The target is a DUF47 family protein from a Candidatus Bathyarchaeota archaeon.

Target sequence: MMQQAQKFMIDITNFLPQDNLIEKYESYIDNRISHLNSLLVGTEEYLKTLIRKGEASRVPQVLESQMKEIKQYVAETYLKIGNIKEYMDYLEYKERDTIIPLVDKTLSKWDEAISKLDENLAKLSSMF

Starting minibinder: MSKIKKFLRKENIRIEIAEKLFEIVDIIIKILKTKDKEEQEKYLEEFQEGIKKKKKVIEKLDE

Structure prediction before any mutation:
């Protein structure tokens, strides 16, 4: 337990001074948002193809698979952003009292999405 | 200070983008509830329109 906590701290301290920590956070979340958008575009195109080919009966299974992938992606992002926020707070990062409330708001939105995805996946399971 | 103001502006945009993305995910349930092919196509158009509207919000990050 102590070694894993120290390793996690060492991994985060590889972020350079305060400016680089903010830049690392921004690069990370922008990349995650971009990839999530690609997953949604791909899902839409695939569903259109299934319906055009007369394979609409496959739509529920495809959506379940896509929602599981999206949920895993959102949950991973939520955890990573949470870890970066805790590191900012632990180091008493300059200006953290201004930064952390907005990062918390971002985390809240991703957490709401996880809850919604769980609800949707439960509905899909009841359909089968 | 100027760097922090830029971060605050961009983070608020990121929150708006997340809201838009997750609204698009909610359309999935509408597609699953319908058995009519015409209604399925209607909700897929709504899905596509959501993706287009969200693209405009993402572009604000580069301003």
């Amino acid at each position: 337990m102590m070694q894993q906590a120290q390793k996690f701290m060492i991994d985060i301290t590889n972020f350079l001074p305060q400016d680089n920590l903010i830049e690392k956070y921004e690069s990370y979340i922008d990349n995650r948002i971009s990839h999530l958008n690609s997953l949604l575009v791909g899902t839409e195109e695939y569903l259109k193809t299934l319906i055009r080919k007369g394979e609409a009966s496959r739509v529920p299974q495809v959506l379940e698979s896509q929602m599981k992938e999206i949920k895993q992606y959102v949950a991973e992002t939520y955890l990573k952003i949470g870890n970066i926020k805790e590191y900012m707070d632990y180091l008493e990062y300059k200006e953290r009292d201004t930064i952390i409330p907005l990062v918390d708001k971002t985390l809240s939105k991703w957490d709401e999405a996880i809850s919604k995805l769980d609800e949707n996946l439960a509905k899909l399971s009841s359909m089968f | 200070m100027s760097k922090i103001k830029k971060f605050l502006r961009k983070e608020n945009i990121r929150i708006e983008i997340a809201e838009k993305l997750f609204e698009i995910v909610d359309i999935i349930i509408k597609i699953l509830k319908t058995k009519d092919k015409e209604e399925q196509e209607k909700y897929l158009e709504e899905f596509q329109e959501g993706i287009k509207k969200k693209k405009k919000v993402i572009e604000k990050l580069d301003e």

Every structure and effect described here is computed, with outcomes drawn from a model's assessment of the predicted interface and not from measurement.

## Step 1

Q: What do the binder mutations Leu21Lys, Ile29Ser and Lys54Arg do?

A: The variant scores far below its parent, the starting design, and has no reliable docked structure. In the parent's first helix, Leu21 rests on the target's Leu36, Asn37 and Leu40, and Ile29 on its Asn120. Lys54, on the second helix, has no steady partner. A charge among those leucines may be costly.

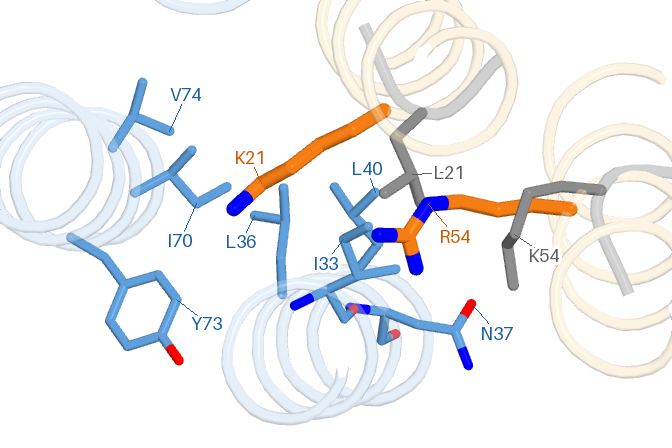
Leu21Lys and Lys54Arg, overlaid on the parent's pose near target Leu36, Asn37 and Leu40, with old side chains gray, new ones orange and target residues blue. Dashes in these pictures mark polar contacts in a single prediction; the text goes by what most predictions agree on, which may be fewer bonds.

## Step 2

Q: How do Glu11Pro and Asn12Ser fare?

A: They are predicted to diminish binding sharply, and placement becomes uncertain. Both original residues touch target Leu102, and Glu11 hydrogen-bonds to target Tyr25 and Thr106. Proline cannot make those bonds and may also distort the helix.

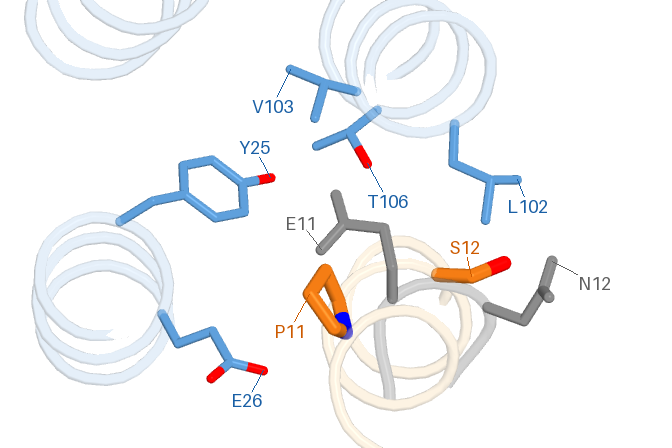
Glu11Pro and Asn12Ser, overlaid on the parent's pose near target Tyr25, Leu102 and Thr106.

## Step 3

Q: What follows from Glu11Asp with Arg14Glu?

A: This pair comes out far behind in the prediction, with no dependable pose. The parent's Arg14 lies along target Ile29 and Ile33 and forms salt bridges with Glu26 and Asp30. Glutamate probably turns that attraction into repulsion, while aspartate shortens the reach of position 11.

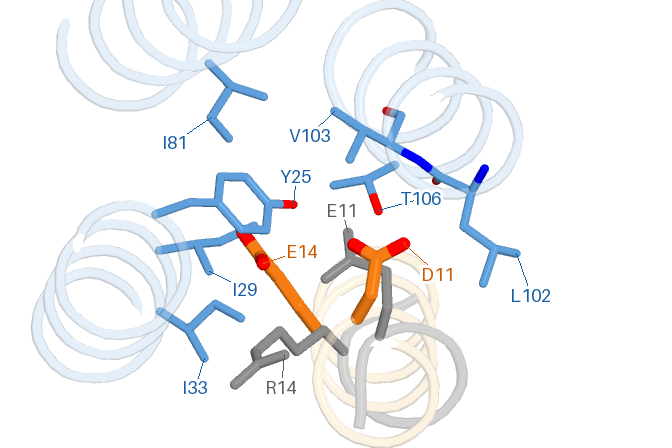
Arg14Glu and Glu11Asp, overlaid on the parent's pose near target Tyr25, Ile29 and Ile33.

## Step 4

Q: What is the effect of Ile15Tyr and Ile51Met?

A: The result is expected to be a much weaker binder, and its position is unresolved. Ile15 normally sits against target Lys105, Thr106 and Lys109, and Ile51 against target Val41. A bulky ring at 15 might crowd the target's helix, though either mutation could be responsible.

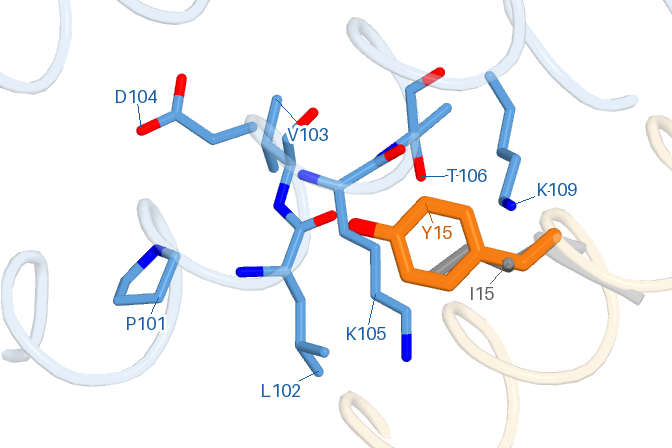
Ile15Tyr, overlaid on the parent's pose near target Lys105, Thr106 and Lys109.

## Step 5

Q: How does Glu11Arg with Phe22Tyr compare?

A: It scores far below the parent and cannot be placed with confidence. The parent's Phe22 nestles among target Leu36, Val74, Trp110 and Ala113, a nonpolar site that may not accommodate a hydroxyl. Arginine also brings length and the opposite charge to position 11.

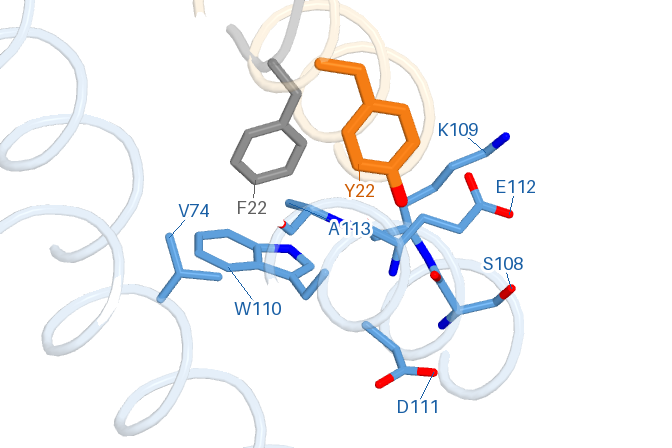
Phe22Tyr, overlaid on the parent's pose near target Val74, Trp110 and Ala113.

## Step 6

Q: What happens with Lys5Glu, Phe7Lys and Gln48Lys?

A: Predicted binding diminishes greatly. Phe7 covers target Ile22, Tyr25, Glu26 and Ile99, whereas Lys7 retains only Ile22. Lys48, on the binder's second helix, puts a like charge beside the target's own Lys48, and binder Lys3 and Arg14 each lose a salt bridge. Position 5 has no steady contact either way, so lost packing and repulsion are the likelier causes.

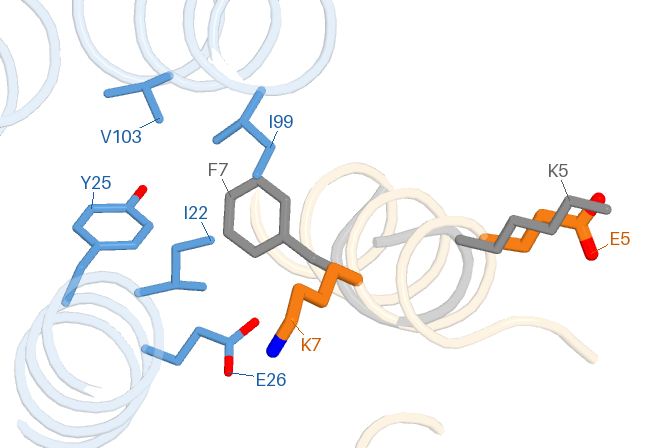
Phe7Lys and Lys5Glu, with target Ile22, Tyr25, Glu26 and Ile99.

## Step 7

Q: Where do Phe7Gln and Glu19Tyr leave the design?

A: Far behind in the prediction, and without a trustworthy pose. Glutamine lacks the broad nonpolar face of Phe7, and tyrosine cannot reproduce Glu19's salt bridge to target Lys109. Both losses may matter.

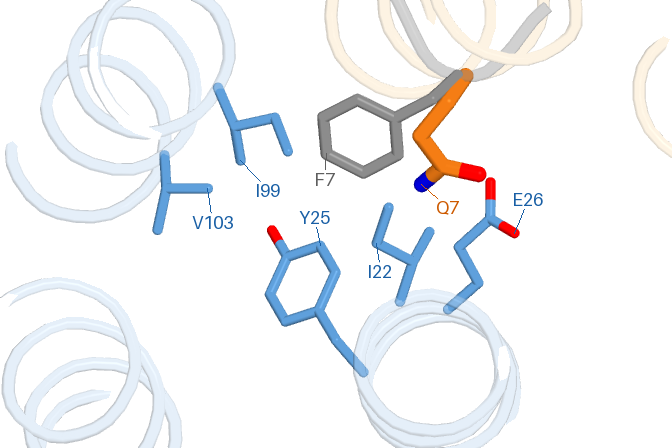
Phe7Gln, overlaid on the parent's pose near target Ile22, Tyr25 and Ile99.

## Step 8

Q: What comes of Leu8Phe, Arg14Glu and Ile15Met?

A: A much weaker binder is expected, with no settled docking. The mutations enlarge residue 8, which meets target Thr98 and Leu102, and reshape residue 15 beside target Thr106. The charge reversal facing target Glu26 and Asp30, shared with step 3, is a plausible cause.

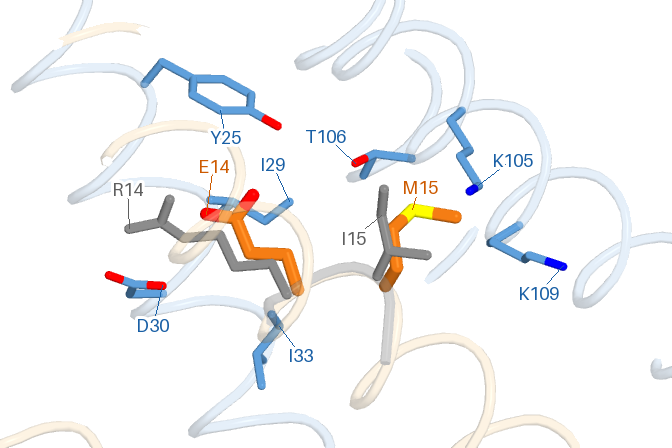
Arg14Glu and Ile15Met, overlaid on the parent's pose near target Asp30, Ile33 and Thr106.

## Step 9

Q: How does the binder respond to Arg14Leu and Phe47Leu?

A: It scores far below the parent, and the model cannot seat it reliably. Leucine at 14 could suit the target's nearby isoleucines but offers no charge to its acidic residues. On the second helix, Leu47 removes a ring that leans on target Glu44.

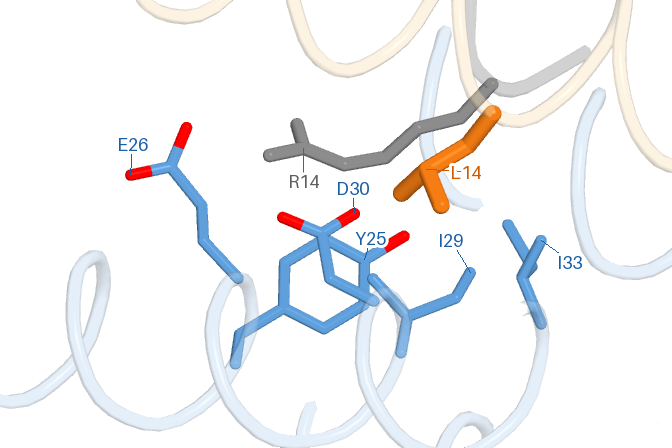
Arg14Leu, overlaid on the parent's pose near target Glu26, Ile29 and Asp30.

## Step 10

Q: What about Glu11Ile, Arg14Met and Phe47Leu?

A: These are predicted to diminish binding steeply, again leaving the pose in doubt. Methionine resembles arginine's flexible stalk without its charge, suggesting that packing alone is insufficient at 14. The loss of Glu11's polar tip and Phe47's ring clouds that reading.

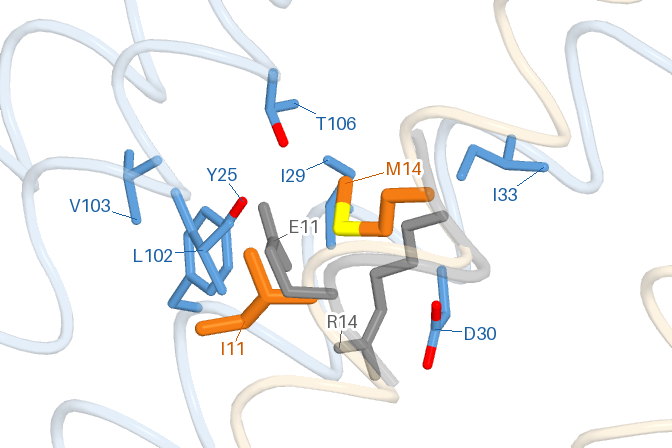
Arg14Met and Glu11Ile, overlaid on the parent's pose near target Tyr25, Asp30 and Thr106.

## Step 11

Q: What do Glu41Arg, Leu44Lys and Leu61Arg do?

A: The variant comes out far behind in the prediction and lacks a credible pose. All three add positive charge to the second helix. In the parent, Glu41 has no steady contact and Leu61 only grazes target Asp30, but Leu44 rests on target Lys48, which could repel a lysine.

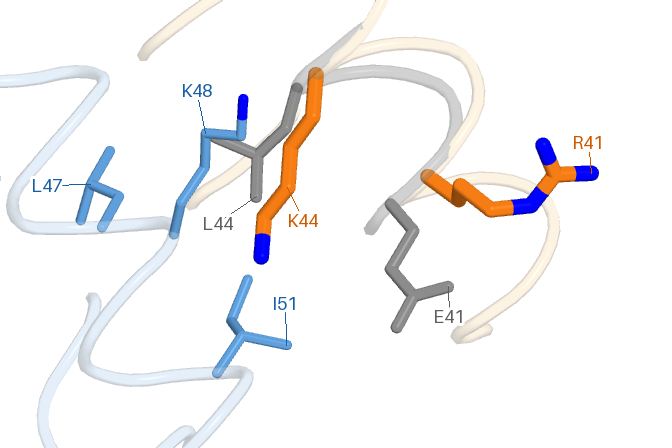
Leu44Lys and Glu41Arg, overlaid on the parent's pose near target Leu47, Lys48 and Ile51.

## Step 12

Q: How do Phe47Tyr and Ile51Val fare?

A: They are predicted to boost binding, and this variant becomes the parent. Tyr47 keeps the ring against target Glu44 and adds a hydrogen bond to it, while the shorter Val51 loses steady contact with target Val41. Binder Ile29 and Leu32 also pick up target Leu124 and Val59, respectively. The hydroxyl is a plausible source of the gain, but it is not tested alone.

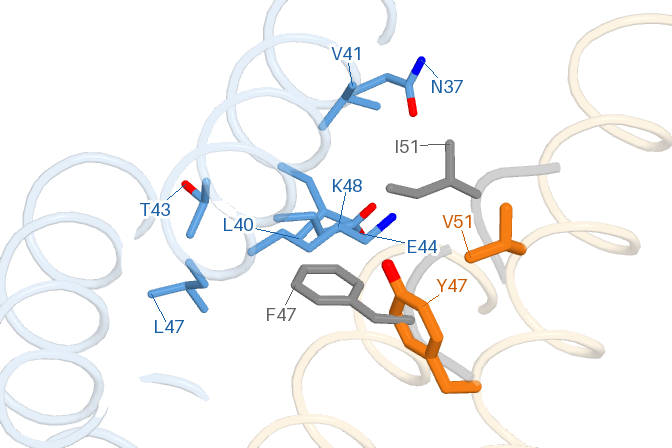
Phe47Tyr and Ile51Val, with target Val41 and Glu44.

## Step 13

Q: What follows from Glu11His and Glu19Asp?

A: The variant scores below the parent and is set aside. His11 keeps the hydrogen bond to target Thr106 and trades the one to Tyr25 for one to Leu102's backbone. Asp19 still pairs with target Lys109. The newly gained contacts with target Leu124 and Val59 disappear, but others form, so the contacts offer no clear explanation.

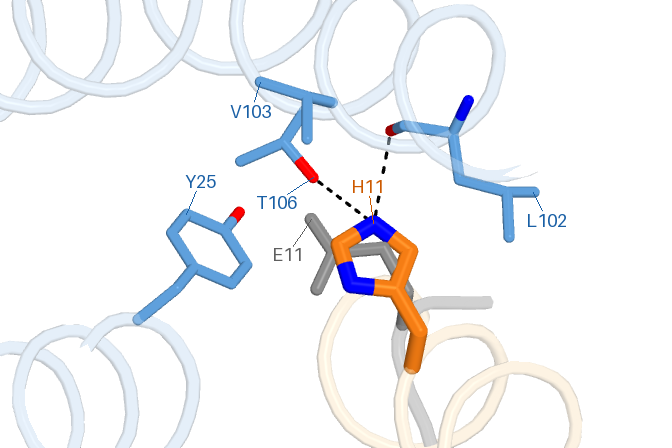
Glu11His, with target Tyr25, Leu102 and Thr106.

## Step 14

Q: What is the effect of Phe22Ile with Ile29Glu?

A: The design is expected to be a stronger binder and takes over as parent. Its pose shifts: Ile22 leaves target Leu36 and Val74 and lies against Lys109, Glu112, Ala113 and Lys116. Glu29 gives up packing against target Leu63, Met67 and Leu124 but gains a salt bridge with Lys123. The smaller side chain and new charge pair may together favor this seating.

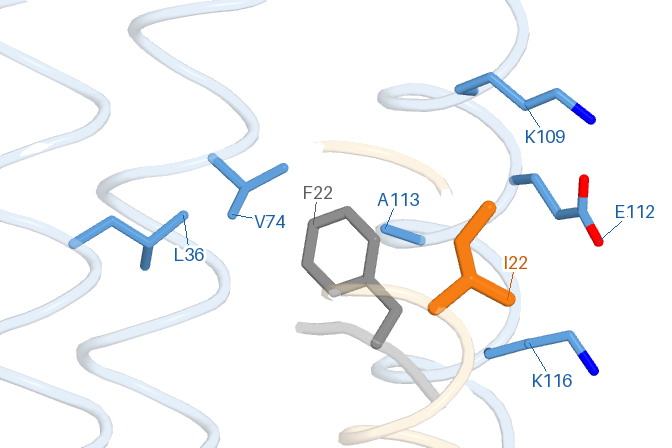
Phe22Ile, with target Leu36, Val74, Ala113 and Lys116.

## Step 15

Q: How do Leu21Pro, Glu29Arg and Leu61Tyr compare?

A: They fall far behind in the prediction, with no convincing placement. Proline may kink the helix where Leu21 meets target Leu36, Leu40 and Ala113, and Arg29 would face target Lys123 with a like charge. Leu61 only brushes the target, making its replacement a less obvious cause.

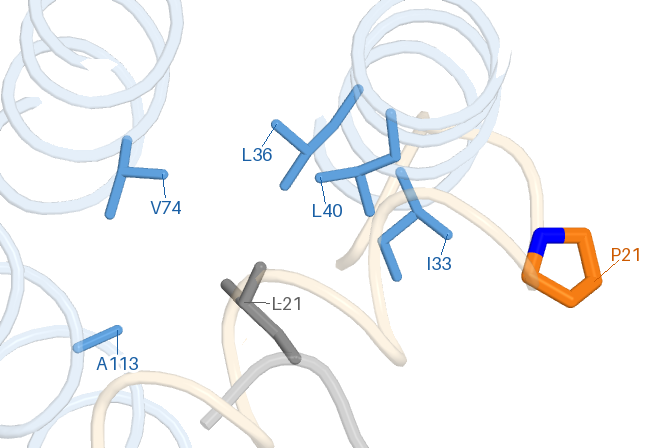
Leu21Pro, overlaid on the parent's pose near target Leu36, Leu40 and Ala113.

## Step 16

Q: What happens with Arg14Ile, Glu29Asp and Tyr47Phe?

A: The variant scores far below the parent. Ile14 touches target Ile29 and Trp110 but forfeits the salt bridges to Glu26 and Asp30, although binder Lys10 picks up Asp30. Asp29 still pairs with target Lys123 while leaving Asn120. Phe47 loses the hydrogen bond that Tyr47 now makes to the backbone of target Leu40. These lost polar contacts probably outweigh the added packing.

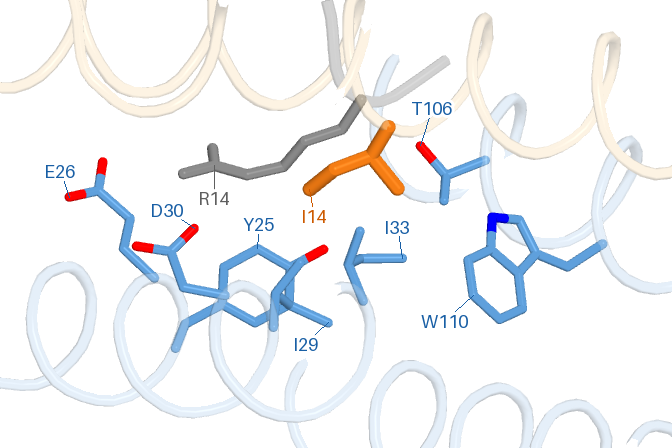
Arg14Ile, with target Glu26, Ile29, Asp30 and Trp110.

## Step 17

Q: What comes of Glu11Thr, Lys33Glu and Lys54Leu?

A: Together they are predicted to boost binding, giving a new parent. Glu33 replaces a like-charge encounter with target Lys123 with a salt bridge, a likely benefit. Thr11 keeps only the contact with target Leu102, so Glu11's hydrogen bonds appear dispensable here. Binder Phe7 now reaches target Ile84, Met88 and Val103, while Leu54 only skims target Leu40, which Lys54 rests against in the previous design. No mutation can be credited separately.

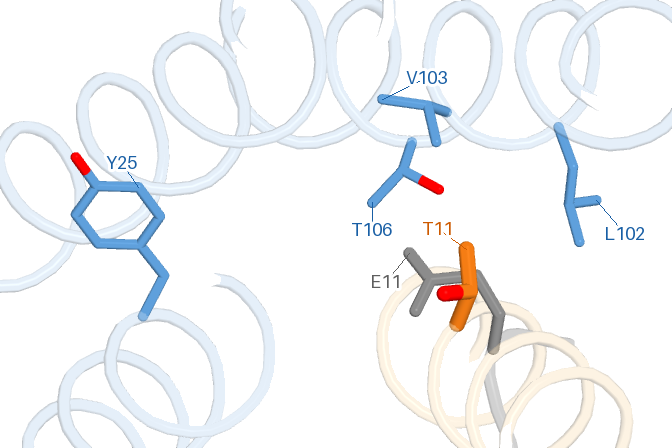
Glu11Thr, with target Tyr25, Leu102 and Thr106.

## Step 18

Q: Where do Ala18Thr and Gln48Ala leave the design?

A: It comes out behind in the prediction, so the parent stays. Thr18 keeps alanine's contacts with target Lys109 and Trp110 and adds a hydrogen bond to Trp110, but Ala48 loses glutamine's hydrogen bond to target Glu44. The binder's Lys10 salt bridge and Leu21's contact with target Leu40 also vanish. These losses may outweigh the new bond.

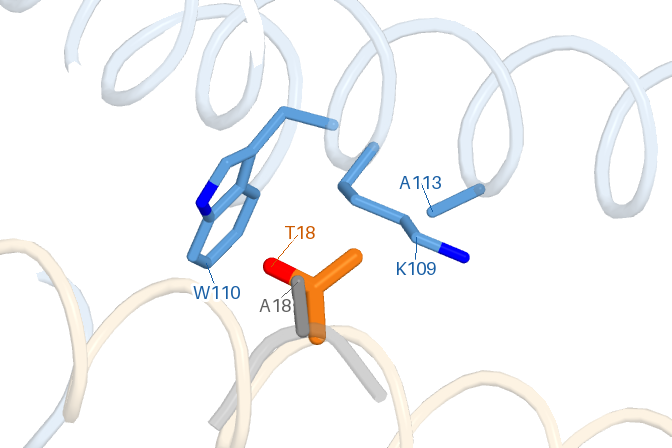
Ala18Thr, with target Lys109, Trp110 and Ala113.

## What the predictions favor

The best design comes from step 17 and scores far above the start, with a confidently predicted interface. It carries Glu11Thr, Phe22Ile, Ile29Glu, Lys33Glu, Phe47Tyr, Ile51Val and Lys54Leu.

Final sequence: MSKIKKFLRKTNIRIEIAEKLIEIVDIIEKILETKDKEEQEKYLEEYQEGVKKLKKVIEKLDE

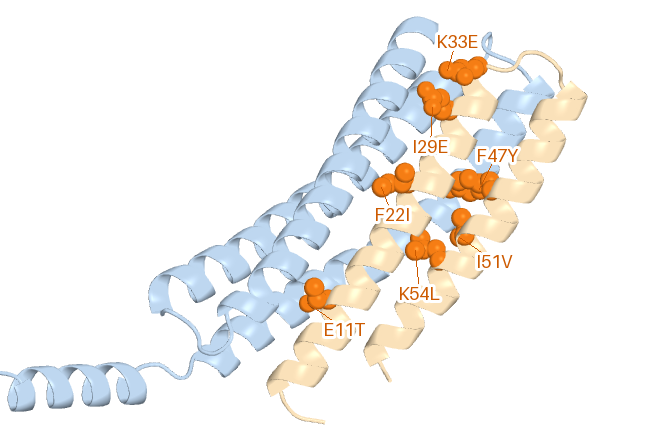
The final complex, with the target pale blue, the binder pale orange and side chains that differ from the start as orange spheres.

Because every step combines mutations, preferences at single positions are inferences. The predictions favor a first helix that provides nonpolar packing: Phe7 against target Ile22, Ile84, Met88, Ile99 and Val103, Ile15 against Leu102 and Thr106, and Leu21 against Leu40. Compact Thr11 and Ile22 suit the final pose, beside target Leu102 and Ala113 respectively.

Charges should complement the target. Arg14 pairs with its Glu26 and Asp30, and every variant replacing that arginine scores far lower. Glutamates at 29 and 33 pair with its Lys123. On the second helix, the favored Tyr47 and Gln48 hydrogen-bond to the target's Leu40 backbone and Glu44, respectively.

The predictions argue against proline within the first helix, polar replacements for Phe7 or Leu21, tyrosine at 15 or 22, and positive side chains facing the target's Lys48 or Lys123.